The target is the CheB-type methylesterase domain of the protein-glutamate methylesterase/protein-glutamine glutaminase of group 2 operon from Rhodospirillum centenum.

Target sequence: PDGRPDVIAIGSSTGGPQALFEVLGHLRGATQPILITQHMPATFTTILADHITRQCGIQCAEAKDGEPIVGGRAYVAPGDFHFLVVNRNGVPTVQLTKDAPENFCRPAVDPMLRSIVRQWGRRVLSVILTGMGHDGQKGCESVVQAGGVVIGQDEATSVVWGMPGAVATAGLCSAILPLKEIG

Starting minibinder: MSREEAEREMQRYLEAFRMFLDYFQRKGDEESMRDVKDRLIRRVRKHFPEIAEKYEKIIRRIYEEIKNQ

All structures and binding changes here are computed predictions, not observations.

Problem: For the R43A variant, indicate the direction of any predicted change in binding relative to the reference (the best design so far).

Solution: Upward: predicted binding improves. In the binder's second helix, Arg43 hydrogen-bonds to target Thr43 and rests against it. Alanine keeps only the packing, so the bond appears dispensable. This variant becomes the reference.

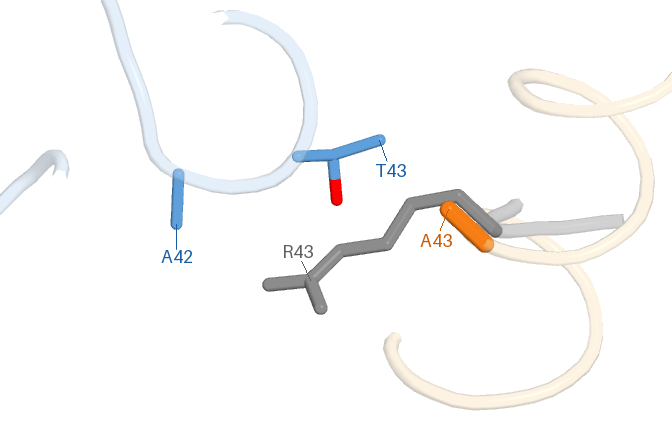
R43A beside target Ala42 and Thr43, with the old side chain gray, the new one orange and target residues blue. Throughout, dashed lines are the polar contacts of just the one model drawn; a bond that most other predictions lack is treated as absent in the text.

Problem: Would E7F+R12W+A16V be expected to outcompete the reference for the target?

Solution: Plausibly not; they look evenly matched in the prediction. In the binder's first helix, Trp12 adds target Met40 to arginine's contact with Pro41, while Val16 reaches both and retains target Phe44. Position 7 makes no lasting contact. The contacts do not explain why extra packing brings no gain. The reference stays.

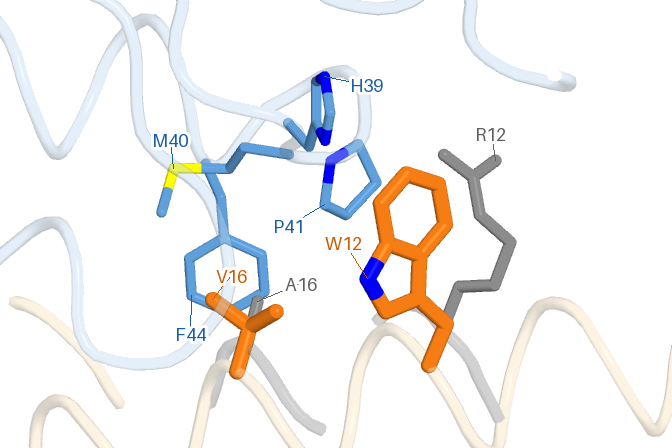
A16V and R12W near target Met40, Pro41 and Phe44.

Problem: Statement: F17M+F20D+D29S would impair predicted recognition of the target. True?

Solution: True, predicted recognition is severely impaired, and no reliable bound structure emerges. Binder Phe17 normally meets target Phe44, and binder Phe20 lies among target Pro17, Met40, Phe44, Ile47 and Leu48. A charge in that greasy patch probably costs more than replacing Asp29, a binder loop residue grazing target Gln55. The variant is dropped.

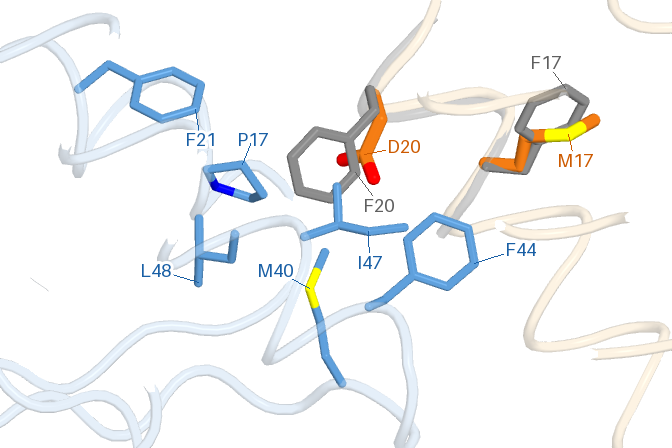
F20D and F17M, overlaid on the reference pose, near target Pro17, Met40, Phe44, Ile47 and Leu48.

Problem: For A6M+R12W+M19E, which way, if any, does predicted binding move?

Solution: Upward: modelled binding improves. Binder Met19, in the first helix, only brushes target Gly15, Pro17 and Met40, whereas glutamate accepts a hydrogen bond from the Gly15 backbone. Binder Trp12 again covers target Met40 and Pro41, and position 6 has no steady partner. Both bond and packing may contribute. All three replacements enter the reference.

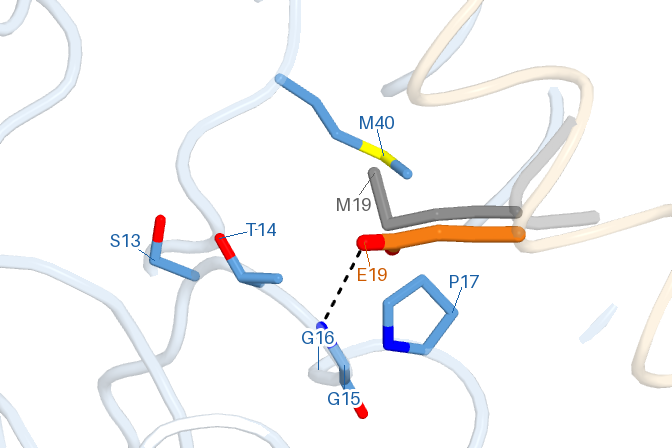
M19E beside target Gly15, Pro17 and Met40.

Problem: Is E9H+Y13I+R26E predicted to outcompete the reference?

Solution: No, it is predicted to lose badly. Binder Tyr13, in the first helix, lies against target Pro41, Ala42 and Phe44 and hydrogen-bonds to the Ala42 backbone. Isoleucine, shorter and lacking a hydroxyl, loses Ala42 entirely, a likely cost. Position 26 also loses its light touch on target Gln18, while position 9 still skims target Pro41. The reference stands.

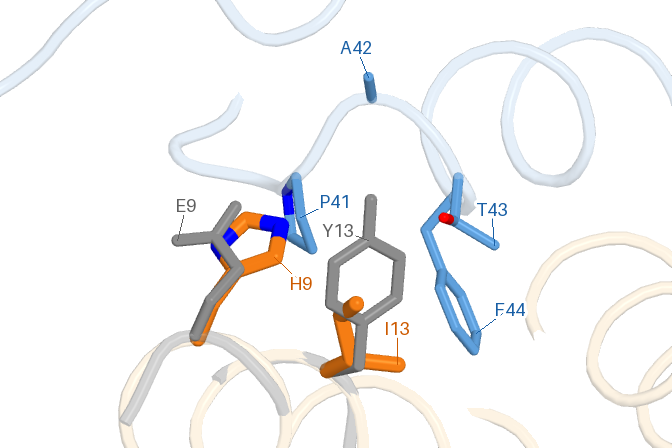
Y13I and E9H near target Pro41, Ala42 and Phe44.

Problem: Statement: R26H would impair modelled recognition. True?

Solution: Not true; modelled recognition stays about steady. Binder Arg26, in the first helix, only grazes target Gln18, and histidine makes no stable contact, so that touch seems to matter little. Arginine is retained.

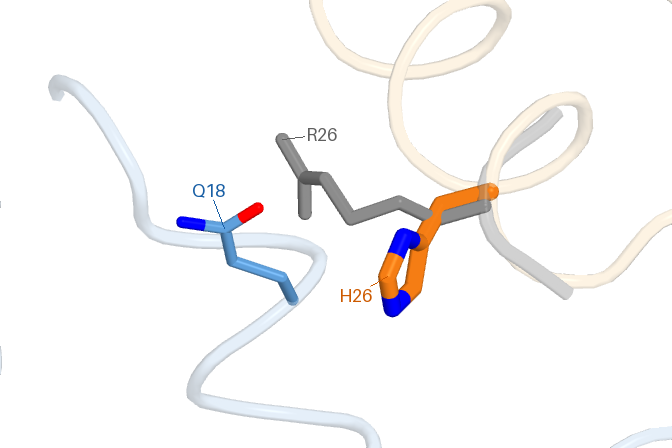
R26H near target Gln18.

Problem: For E19N+Y23E, indicate the direction of any computed change in binding.

Solution: Downward: computed binding deteriorates sharply. The binder's shorter Asn19 loses the bond to target Gly15. Binder Tyr23, further along the first helix, rests on target Gln18 and Phe21, but glutamate keeps only Phe21, a poor partner for a charge. Either loss could be responsible, and neither replacement is kept.

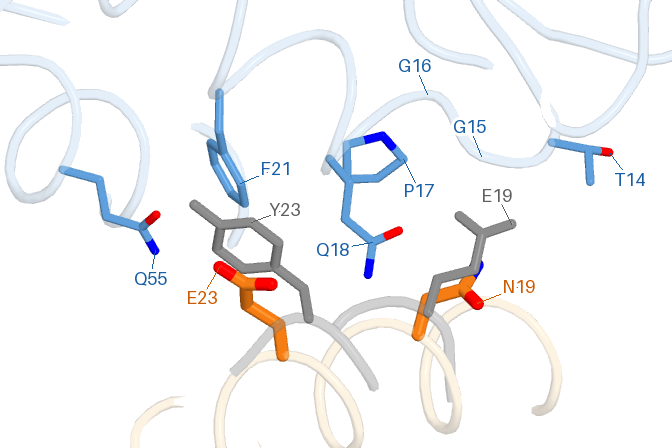
Y23E and E19N near target Gly15, Gln18 and Phe21.

Problem: Would F17V+F24Y+R39E be expected to outcompete the reference?

Solution: No, it is expected to lose heavily, and its placement on the target is uncertain. In the reference, which stays, binder Phe17 meets target Phe44, and binder Phe24 meets target Phe21, His51 and Gln55. Arg39, in the binder's second helix, lies along target Ile47 and forms a salt bridge with Asp50. Glutamate might repel Asp50, although it would also remove a like-charge pairing with target Arg54.

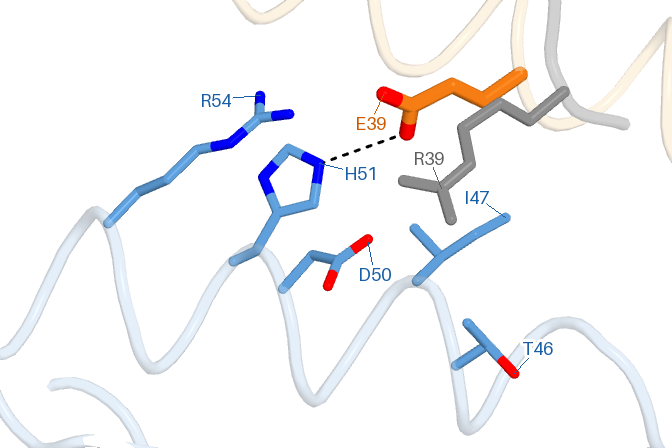
R39E near target Ile47, Asp50 and Arg54.

Problem: Statement: K37M+A43M would impair predicted recognition. True?

Solution: Not true; predicted recognition is essentially unchanged. Position 37, in the binder's second helix, has no steady partner either way, and binder Met43 touches target Thr43 as alanine does. Elsewhere, binder Ala16 gains target Met40 while binder Phe24 loses target Phe21, perhaps an even trade. The reference stays.

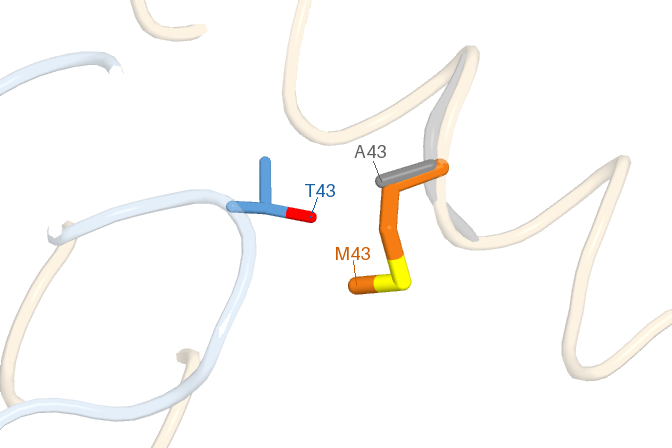
A43M beside target Thr43.

Problem: For E19S+V36Q, which way, if any, does modelled binding move?

Solution: Downward: modelled binding deteriorates greatly, leaving no trustworthy complex. Serine is probably too short to reach target Gly15, and glutamine puts a polar amide where Val36, in the binder's second helix, meets target Phe44. Their separate effects are unknown, and both are discarded.

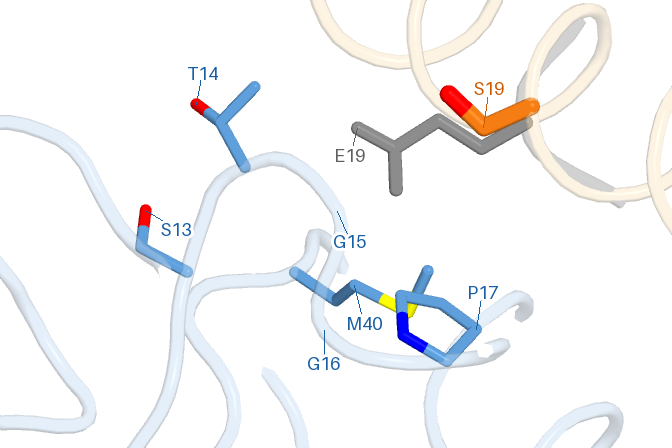
E19S, overlaid on the reference pose, near target Gly15 and Pro17.

Problem: Is E9P+F17S+F24R predicted to outcompete the reference?

Solution: No, it is predicted to fall far behind, with no dependable binding geometry. The binder gives up the rings that meet target Phe44 (position 17) and target Phe21, His51 and Gln55 (position 24). Proline at position 9, near target Pro41, may also distort the first helix. The reference holds.

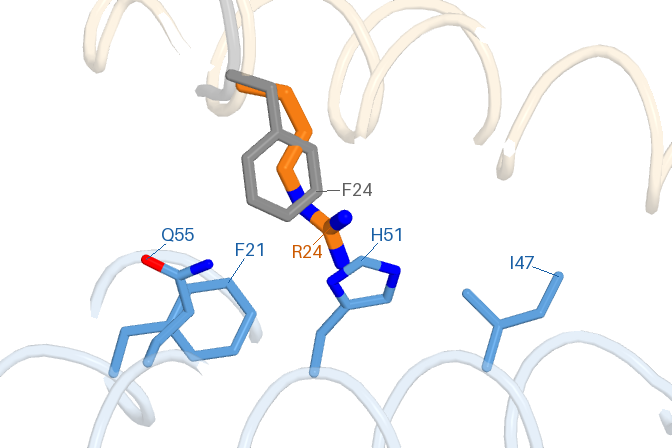
F24R, overlaid on the reference pose, near target Phe21, His51 and Gln55.

Problem: Statement: M1R+A16V would impair computed recognition. True?

Solution: Not true; computed recognition improves. Binder Val16 keeps alanine's contact with target Phe44 and adds Met40, while position 1 makes no lasting contact. Filling a small hydrophobic gap may help, but E7F+R12W+A16V brings no gain, so valine cannot take sole credit. Both replacements join the reference.

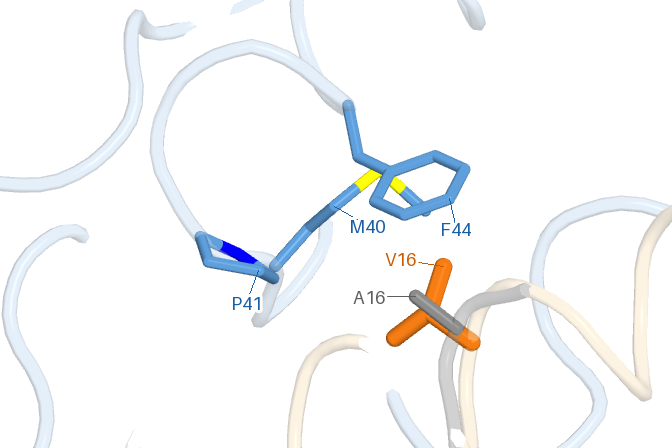
A16V beside target Met40, Pro41 and Phe44.

Problem: For Y23W+F24V, indicate the direction of any predicted change in binding.

Solution: Downward: predicted binding deteriorates steeply. Binder Trp23 spreads onto target His51 and Gln55, former partners of binder Phe24, while the small Val24 merely brushes His51. Binder Phe20 trades target Pro17 for His51, and binder Asp35 loses its hydrogen bond to His51 and its salt bridge with target Arg54. The relocated bulk seems to disturb its neighbours. Neither replacement is kept.

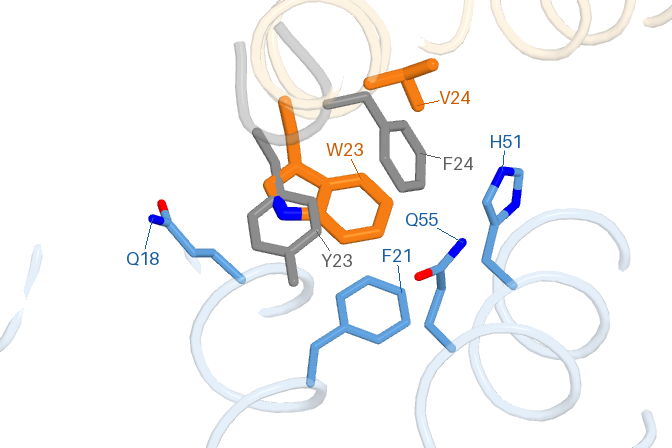
Y23W and F24V near target Gln18, Phe21, His51 and Gln55.

Problem: Would F17V+R26E+K27L be expected to outcompete the reference?

Solution: No, it is expected to lose. Binder Val17 still touches target Phe44, but offers less surface than a ring. Binder Glu26 forfeits the hydrogen bond that arginine makes to target Gln18 in this reference, and position 27 still skims target Gln55. Thinner packing, the lost bond or both may be the cause. The reference stays.

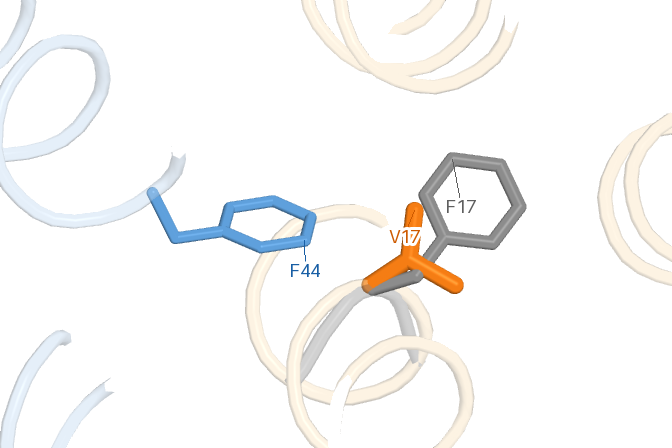
F17V beside target Phe44.

Problem: Statement: V16F+A43Y would impair modelled recognition. True?

Solution: True, modelled recognition is impaired. Yet binder Phe16 adds target Pro41, binder Tyr43 adds target Ala42, and binder Tyr13 gains target Thr43. These contacts do not explain the decline, though the larger rings may crowd the site. The variant is dropped.

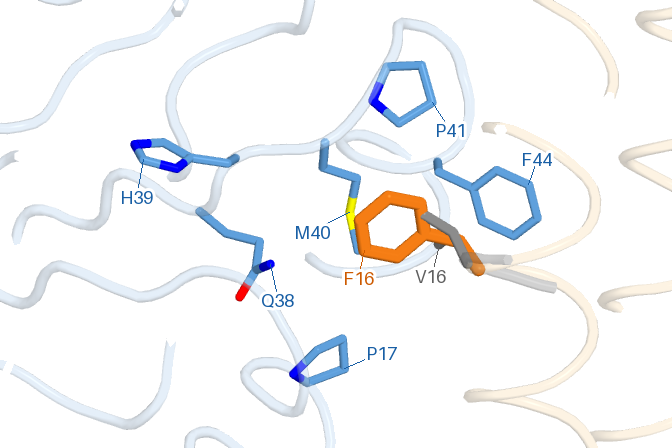
V16F near target Met40, Pro41 and Phe44.

Problem: For Y13L+F24Y+R39Y, which way, if any, does computed binding move?

Solution: Downward: computed binding deteriorates. Binder Leu13 loses the bond to target Ala42. Binder Tyr24 hydrogen-bonds to target His51 but leaves Phe21, and binder Tyr39 exchanges the salt bridge with target Asp50 for a bond to the Thr43 backbone. Nearby packing shifts too, with binder Phe20 leaving target Ile47. The new bonds apparently fail to repay the losses, and the reference stands.

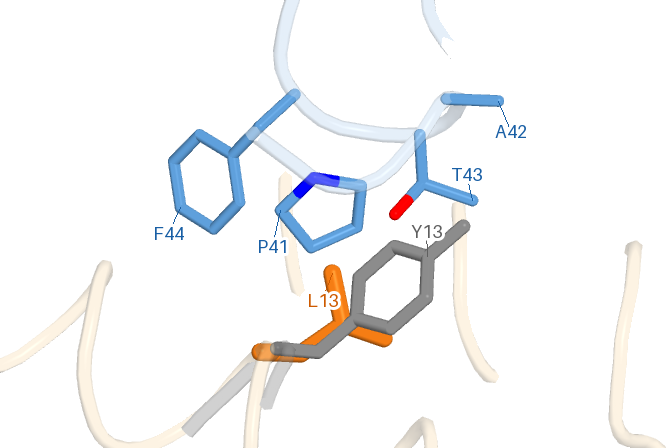
Y13L near target Pro41, Ala42, Thr43 and Phe44.

Problem: Is D35S+L40E predicted to outcompete the reference?

Solution: No, it is predicted to lose by a wide margin. In the binder's second helix, Ser35 loses aspartate's links to target His51 and Arg54, and Glu40 sets a charge against target Phe44 in place of a hydrophobic leucine. Binder Phe24 and Val36 also lose packing. Both replacements plausibly hurt, and neither is kept.

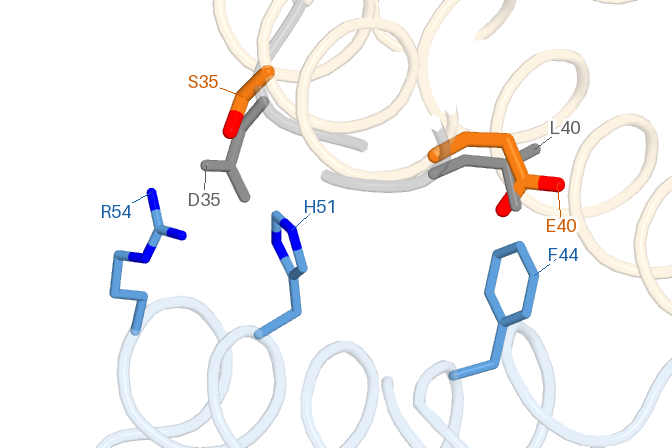
L40E and D35S near target Phe44, His51 and Arg54.

Problem: Statement: W12Y+F17L+L40F would impair predicted recognition. True?

Solution: True, predicted recognition is impaired. Binder Tyr12 swaps packing against target Met40 for a bond to its backbone. Binder Leu17 and Phe40 still meet target Phe44, but binder Val36 no longer does, and binder Tyr13 loses its hold on target Ala42. Reshaping this cluster may displace useful neighbours. The reference is unchanged.

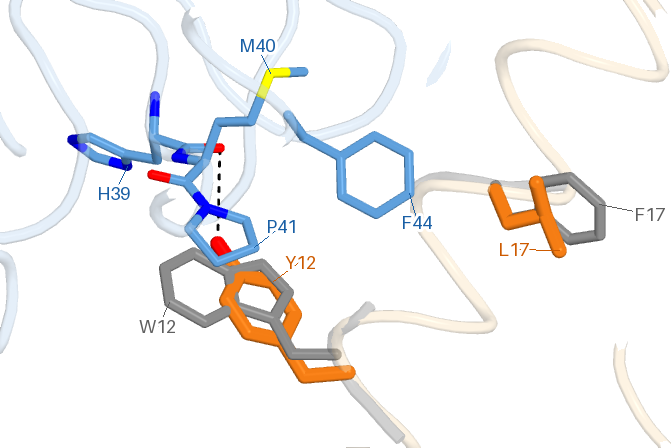
W12Y and F17L near target Met40, Pro41 and Phe44.

The best design overall carries M1R+A6M+R12W+A16V+M19E+R43A. Its interface is confidently modelled, and it is predicted to bind far better than the starting design.

Final sequence: RSREEMEREMQWYLEVFREFLDYFQRKGDEESMRDVKDRLIRAVRKHFPEIAEKYEKIIRRIYEEIKNQ

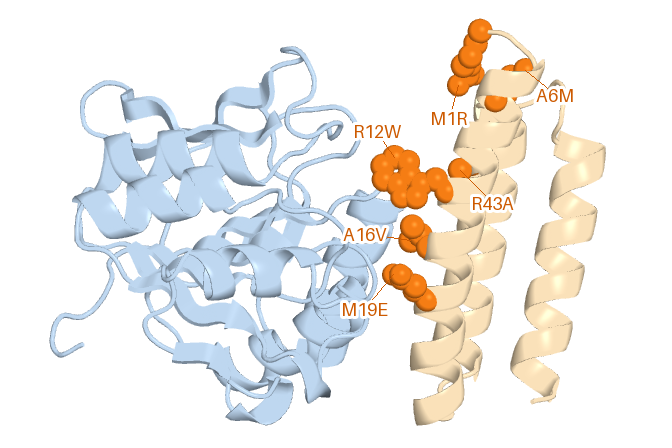
The final complex, with the target pale blue, the binder pale orange and side chains that differ from the start as orange spheres.

The predictions favor a hydrophobic binder face around target Met40 and Phe44: aromatic Phe17 and Phe20, aliphatic Val16, Val36 and Leu40, and Trp12 reaching over to target Pro41. Binder Tyr23 and Phe24 extend that face to target Phe21. They also favor polar anchors, with binder Tyr13 and Glu19 bonding to the target backbone at Ala42 and Gly15, binder Asp35 pairing with target His51 and Arg54, and binder Arg39 with target Asp50. Alanine suffices at binder position 43, where methionine seems tolerated and arginine fares worse.

Most replacements come in groups, so individual blame is inferred. Still, the predictions argue against charges at binder positions 20, 23, 24 and 40, smaller side chains at 17 and 24, bulky rings at 16 and 43 together, and removal of the polar anchors.